Student: Which surface of the target does the binder cover?

Tutor: A mostly helical patch on a PilT protein domain protein from Pseudomonadota, where acidic side chains lie beside hydrophobic ones. Structures and binding effects alike are computed from models, not measured.

Student: The target sequence is MLIICDTHILLFWADCRERLTITAQQAVEHGLTDGKLACAAISFWEIALLFRKNRLVLPAQHTSASYMDDIVMSLELQILSITPAIAALAESGIIPHDDPGDRLIAATAIAHQAPLITADKKLHSIPGLRCIW

The starting design, a 64-residue minibinder, is RRRFIIRVRDYPPYFPNIDEDDEDLELELVFLGIRNGYAYFRYRYKGRFEFVRLPEEEFERLLQ

This is the structural model for those sequences.
Amino acid sequence: MLIICDTHILLFWADCRERLTITAQQAVEHGLTDGKLACAAISFWEIALLFRKNRLVLPAQHTSASYMDDIVMSLELQILSITPAIAALAESGIIPHDDPGDRLIAATAIAHQAPLITADKKLHSIPGLRCIW
Amino acid sequence: RRRFIIRVRDYPPYFPNIDEDDEDLELELVFLGIRNGYAYFRYRYKGRFEFVRLPEEEFERLLQ
């Protein structure tokens, strides 16, 4: 069974593991050892946007893309595409979240029947979505 | 999956976070793949998962 990381989980693991709960850290490590970690493709656009808006500072010797390549490779991430079904689910009204990126991430997790590691309390209350934090 | 045993002192530029007292330490590197000219590895150090990338030419030396 896949375990899906939201955008902030990828960043915390890469740069700030202490911000993960013990439960979230164990879920990432379990998924890593079984080769079952995944993310929604939209997370990479969100990370690039954070760098462009100066909400994150690139480490030395990195571009935005090479930073994200390190994450993909180190976590052996499966990158889950936005299918027509996932896009429709994200905008169906069953995911009441203001941020379209978060709706796409939640819809991806629901469609794959996979738990989502996320600190976002708004996502924890969505029927059909199992959240880990 | 391929695993490599290396000694830290033989690759010091790639392991700057390993304590100087541990330079004779042997690490078991788990190969994760190659991307954009780099070979990526996972290892454990002091109970934590750690990650490293080596230029592909350095990885070729491990294969010999």

How do they meet?

Tutor: Mainly through the binder's strands. Its Arg35, Arg53 and Arg42 pair with the target's Asp69, Asp70 and Glu76, respectively, while its aromatic residues rest against the target's Leu32, Met73 and their neighbours.

Student: With the start as our reference, does the candidate R1K+R42I bind more or less avidly?

Tutor: Less avidly, the prediction says. Both binder arginines, one in a loop and one on strand 3, form salt bridges with the target's Glu76 in the reference. Lysine is shorter and isoleucine uncharged, so that pairing may suffer, but the candidate has no reliable pose and neither change can be singled out.

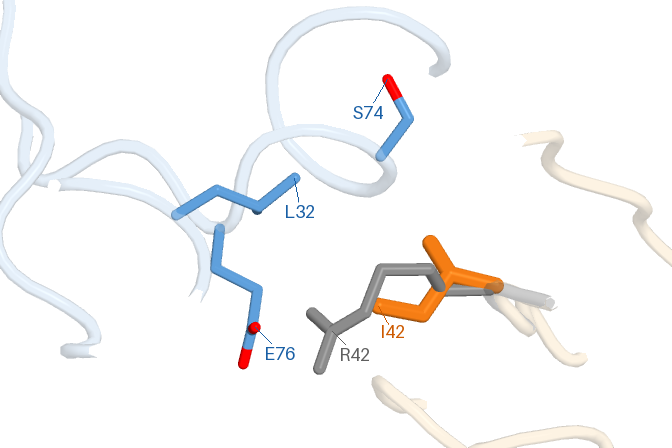
R42I overlaid on the reference pose near the target's Leu32, Ser74 and Glu76, with the old side chain gray, the new one orange and target residues blue. The close-ups each come from a single predicted structure, whose polar contacts are dashed; a bond that most other predictions lack is treated as absent in the text.

Student: Is F51W predicted to be an improvement?

Tutor: Yes, a large one, and it becomes the reference. On strand 4, the binder's Phe51 lies against the target's Trp13, Leu32 and Ser74. Tryptophan keeps Ser74 and trades the others for Asp70. Its broader ring may fit this stretch of helix better.

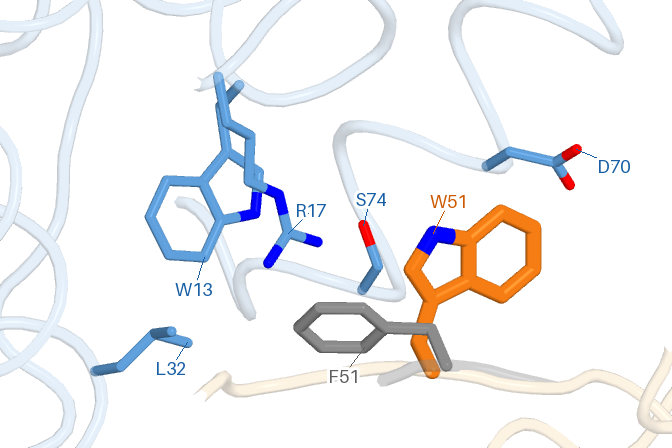
F51W with the target's Trp13, Arg17, Leu32, Asp70 and Ser74.

Student: Does R53K outperform that reference?

Tutor: Yes, it outperforms in the model and is carried forward. Also on strand 4, Lys53 preserves the arginine's salt bridge to the target's Asp70 and adds packing against it. The slimmer side chain perhaps settles closer while supplying the same charge.

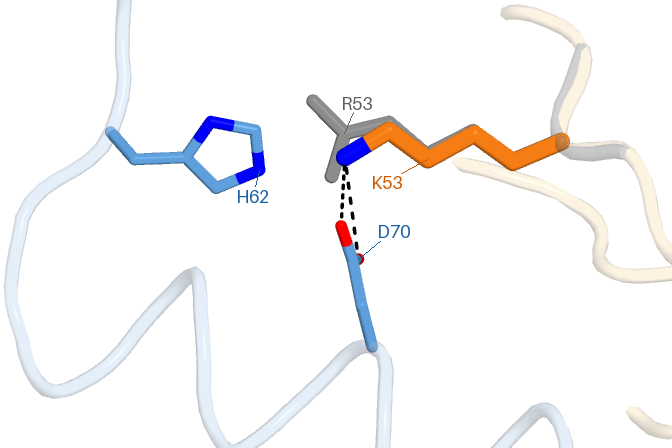
R53K with the target's His62 and Asp70.

Student: Would Y40K leave the binder binding any differently?

Tutor: Yes, far more weakly, by prediction. Tyr40, on strand 3, hydrogen-bonds to the target's Asp70 and presses against both Asp70 and Met73. With lysine, no dependable pose emerges. Even beside an acid, a positive charge apparently cannot replace that ring and hydroxyl.

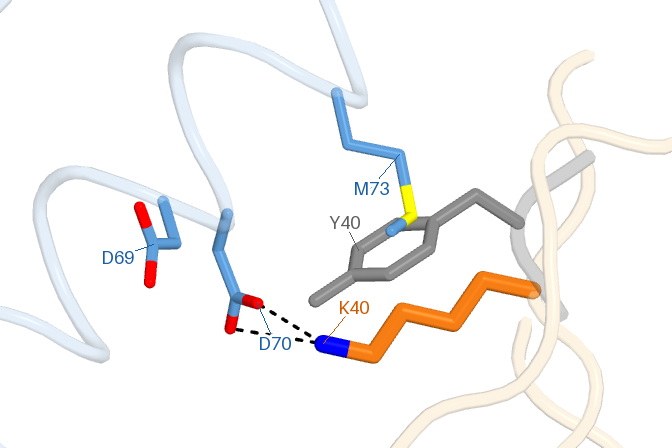
Y40K with the target's Asp69, Asp70 and Met73.

Student: Does Y40E+R48K reduce affinity?

Tutor: Yes, predicted affinity falls sharply. The placement is too uncertain to read new contacts. Glutamate removes the tyrosine ring and would bring negative charge near the target's Asp70, whereas Arg48, on strand 4, only grazes the target's Arg17. I suspect position 40, though the changes come together.

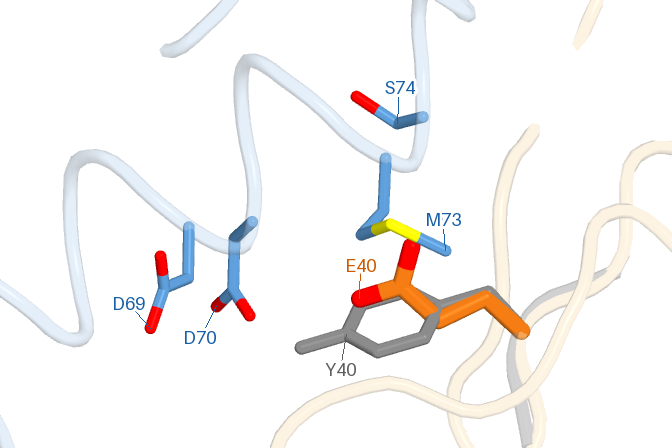
Y40E overlaid on the reference pose near the target's Asp69, Asp70, Met73 and Ser74.

Student: After Y40D+K53V, is binding more or less avid?

Tutor: Much less avid, it seems from the model. Again there is no trustworthy pose. Both original residues engage the target's Asp70; aspartate could repel it, and valine cannot form a salt bridge. Either change, or both, could be responsible.

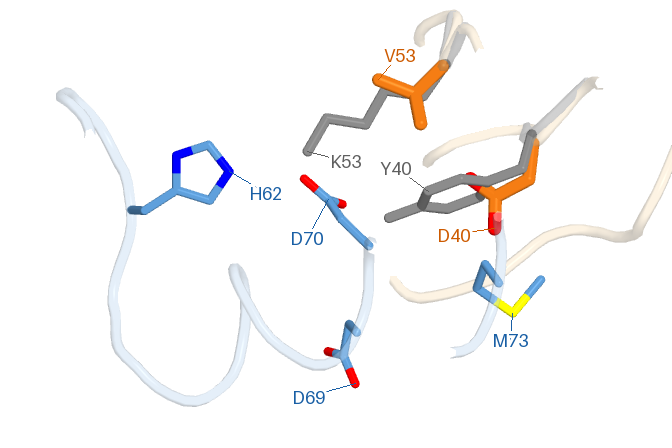
Y40D+K53V overlaid on the reference pose near the target's His62, Asp69, Asp70 and Met73.

Student: Is R48M an improvement?

Tutor: No, it is predicted to be roughly equal, so the reference stands. Methionine just brushes the target's Arg17 and Glu29. Since the arginine has little contact to lose, this position looks peripheral.

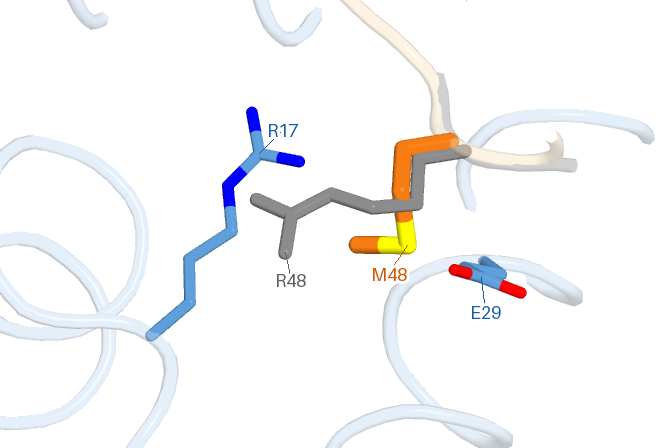
R48M with the target's Arg17 and Glu29.

Student: Does F49Y outperform the reference?

Tutor: No, they perform alike in the model, and Phe49 stays. On strand 4, either residue makes a backbone hydrogen bond to the target's Arg17 and nestles against its Glu29 and Leu32. Tyrosine also reaches the target's Thr33, without evident benefit.

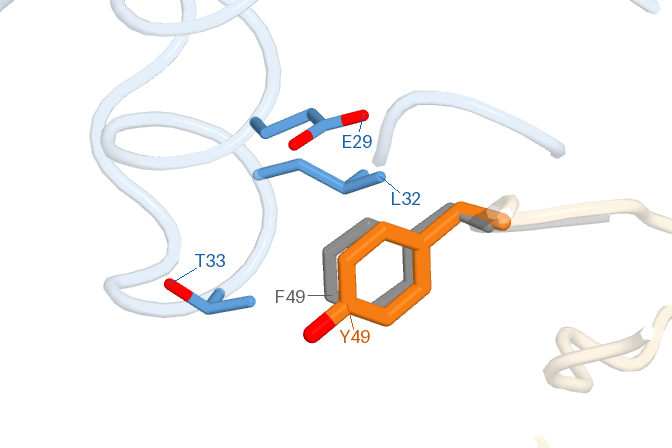
F49Y with the target's Glu29, Leu32 and Thr33.

Student: Would R42F make any difference to binding?

Tutor: Essentially none is predicted, so Arg42 remains. Phenylalanine gives up the salt bridge to the target's Glu76 and leans on its Leu32. Meanwhile, the binder's Arg1 gains hydrogen bonds to the target's backbone at Leu32 and Thr33, and its Phe49 meets the target's Trp13. These gains may offset the loss.

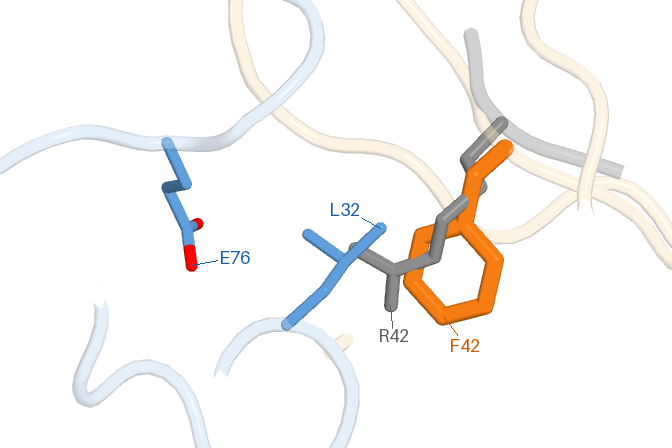
R42F with the target's Leu32 and Glu76.

Student: Does N36W+Y40F reduce affinity?

Tutor: Yes, the computed drop is large. In the binder's loop, Trp36 retains asparagine's hydrogen bond to the target's Asp69 and adds packing there. Phe40 still covers the target's Asp70 and Met73 but lacks the hydroxyl that bonds to Asp70. That loss may matter, or the bulky tryptophan may. New contacts from the binder's Phe49 backbone to the target's Glu29, and from its Trp51 to the target's Trp13, do not compensate.

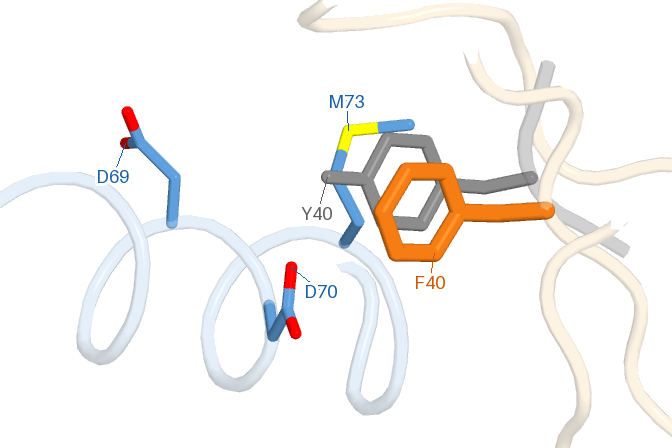
Y40F with the target's Asp69, Asp70 and Met73.

Student: With V30L+F49Y, does it bind more or less avidly?

Tutor: More avidly, by prediction, and both changes enter the reference. Tyr49 again adds the target's Thr33 to its contacts. Since F49Y alone is neutral, Leu30 seems to contribute, by itself or together with the tyrosine. Yet neither valine nor leucine at that strand 2 position steadily touches the target, so the contacts leave the gain unexplained.

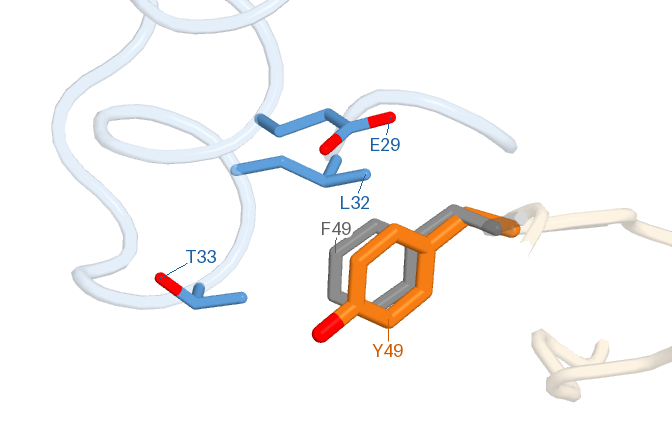
F49Y with the target's Glu29, Leu32 and Thr33.

Student: Is R42Y+Y49F an improvement on that?

Tutor: No, a long step backward in the model. Tyr42 keeps contact with the target's Leu32 but loses the Glu76 salt bridge, while Phe49 exchanges the target's Thr33 for Trp13. The binder's Arg1 gains a hydrogen bond to the target's Leu32 backbone, but its Arg48 approaches the like-charged Arg17. The blame cannot be divided between the changes.

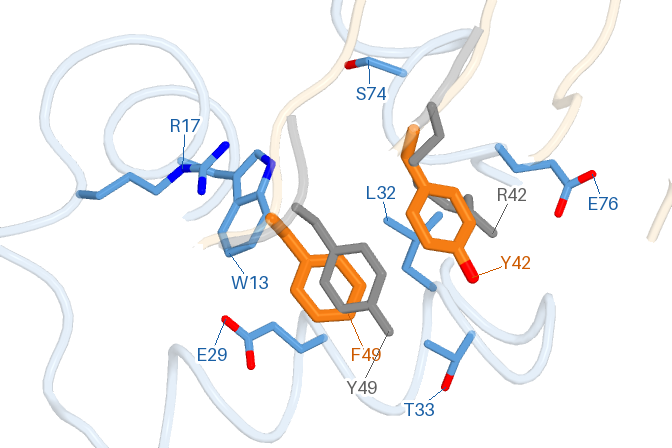
R42Y+Y49F with the target's Trp13, Arg17, Glu29, Leu32, Thr33, Ser74 and Glu76.

Student: Does R42M outperform the reference?

Tutor: No, it is predicted to underperform badly. Methionine reaches the target's Leu32 but cannot pair with Glu76. The binder's Tyr49 also leaves the target's Thr33, and its Arg48 nears the target's Arg17. Unlike with R42F on the earlier reference, nothing appears to repay the lost salt bridge.

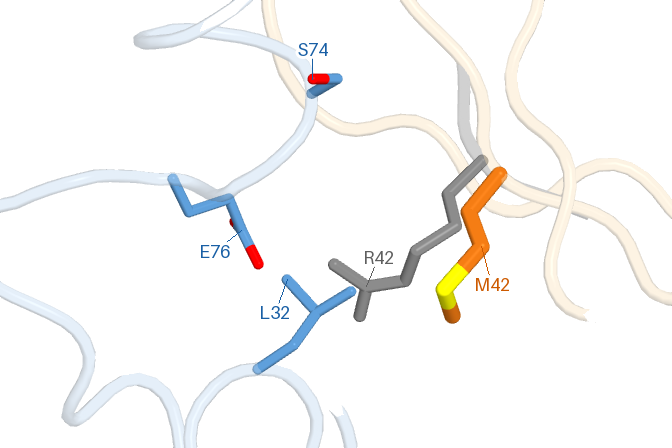
R42M with the target's Leu32, Ser74 and Glu76.

Student: Would N36T alter binding?

Tutor: No, essentially not in the model, and Asn36 stays. Threonine loses the hydrogen bond to the target's Asp69 and hardly reaches it, which suggests that this loop contact is dispensable.

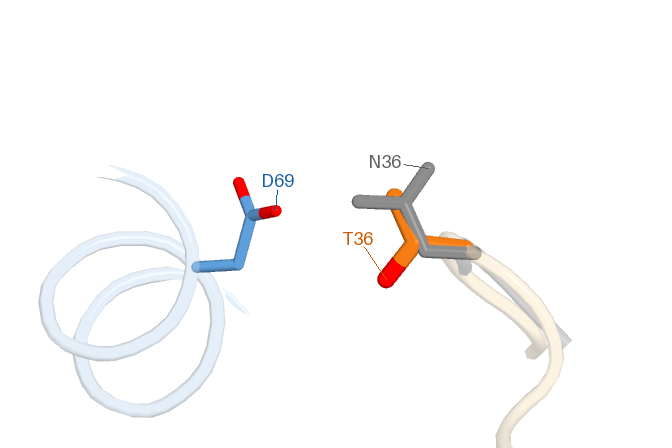
N36T with the target's Asp69.

Student: Does R42V reduce affinity?

Tutor: Yes, greatly, by prediction. Short, uncharged valine only skims the target's Leu32 and has no bridge to Glu76. The binder's Tyr49 switches from packing against the target's Thr33 to hydrogen-bonding with it, apparently too little compensation.

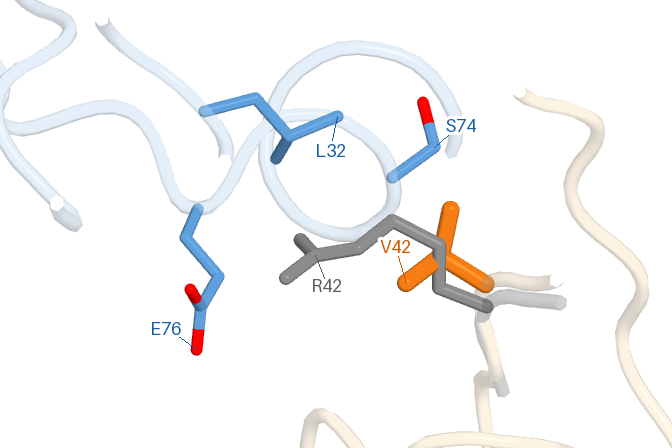
R42V with the target's Leu32, Ser74 and Glu76.

Student: After G33K, is binding more or less avid?

Tutor: Far less avid, the model suggests. Gly33, on strand 2, has only a glancing contact with the target's Met73. Lysine packs against it, and the binder's Glu50 gains a salt bridge to the target's Arg17, so the contacts do not explain the decline. Perhaps the site needs glycine's small size or backbone freedom.

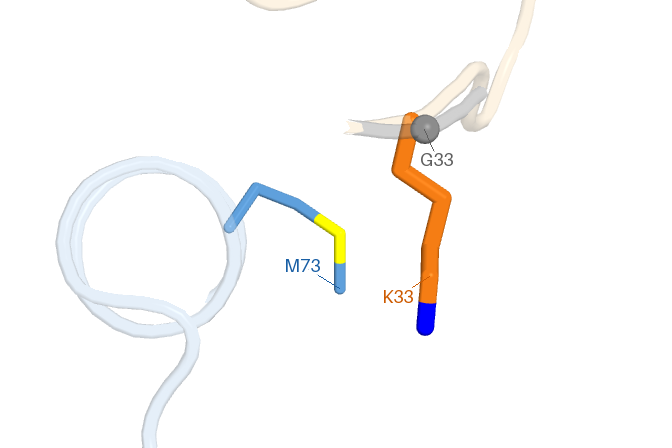
G33K with the target's Met73.

Student: Is R48Q an improvement?

Tutor: No, roughly equal by prediction, so it is not adopted. Glutamine replaces the faint contact with the target's Arg17 with a hydrogen bond to its Gln25. An exposed bond like this may offer little advantage over bonding to water.

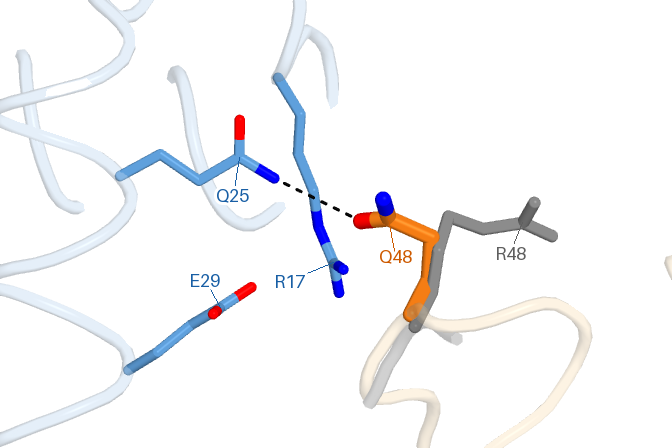
R48Q with the target's Arg17, Gln25 and Glu29.

Student: Does R42T outperform the reference?

Tutor: No, its predicted binding is far weaker. Threonine holds neither the target's Leu32 nor Glu76, and the binder's Tyr49 again trades packing for a hydrogen bond at the target's Thr33. As with valine, the side chain seems too short to do arginine's work.

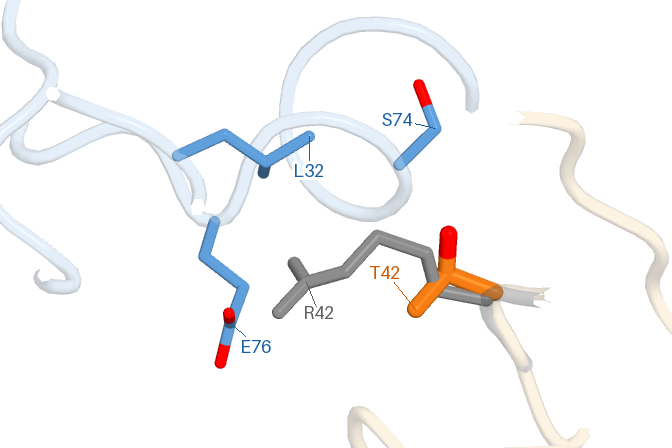
R42T with the target's Leu32, Ser74 and Glu76.

Student: Which design ranks best overall?

Tutor: The one carrying V30L+F49Y+F51W+R53K. It is predicted to bind far better than the start, with a confidently modelled interface. Its sequence is RRRFIIRVRDYPPYFPNIDEDDEDLELELLFLGIRNGYAYFRYRYKGRYEWVKLPEEEFERLLQ

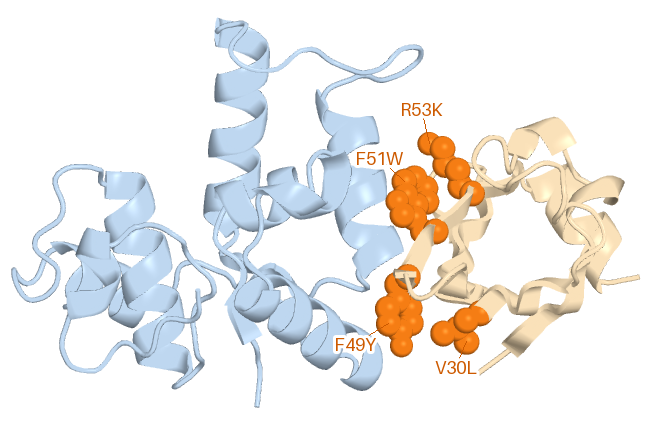
The final complex, with the target pale blue, the binder pale orange and side chains that differ from the start as orange spheres.

Student: So what does this target want from a binder?

Tutor: Around the target's Asp70, the predictions favor tyrosine at binder position 40, tryptophan at 51 and lysine at 53, combining aromatic packing, a hydrogen bond and a salt bridge. At 42 they favor arginine, which spans the target's Leu32 and Glu76; only phenylalanine matches it, on an earlier reference. Tyr49 is favored in company with Leu30. The binder's Arg1, Leu32 and Arg35 also line the interface, though none is changed alone, while 48 accepts methionine or glutamine and 36 accepts threonine.

The predictions argue against a charged residue at 40, methionine or short side chains at 42, and lysine in place of Gly33. They also caution that extra contacts need not make a better design.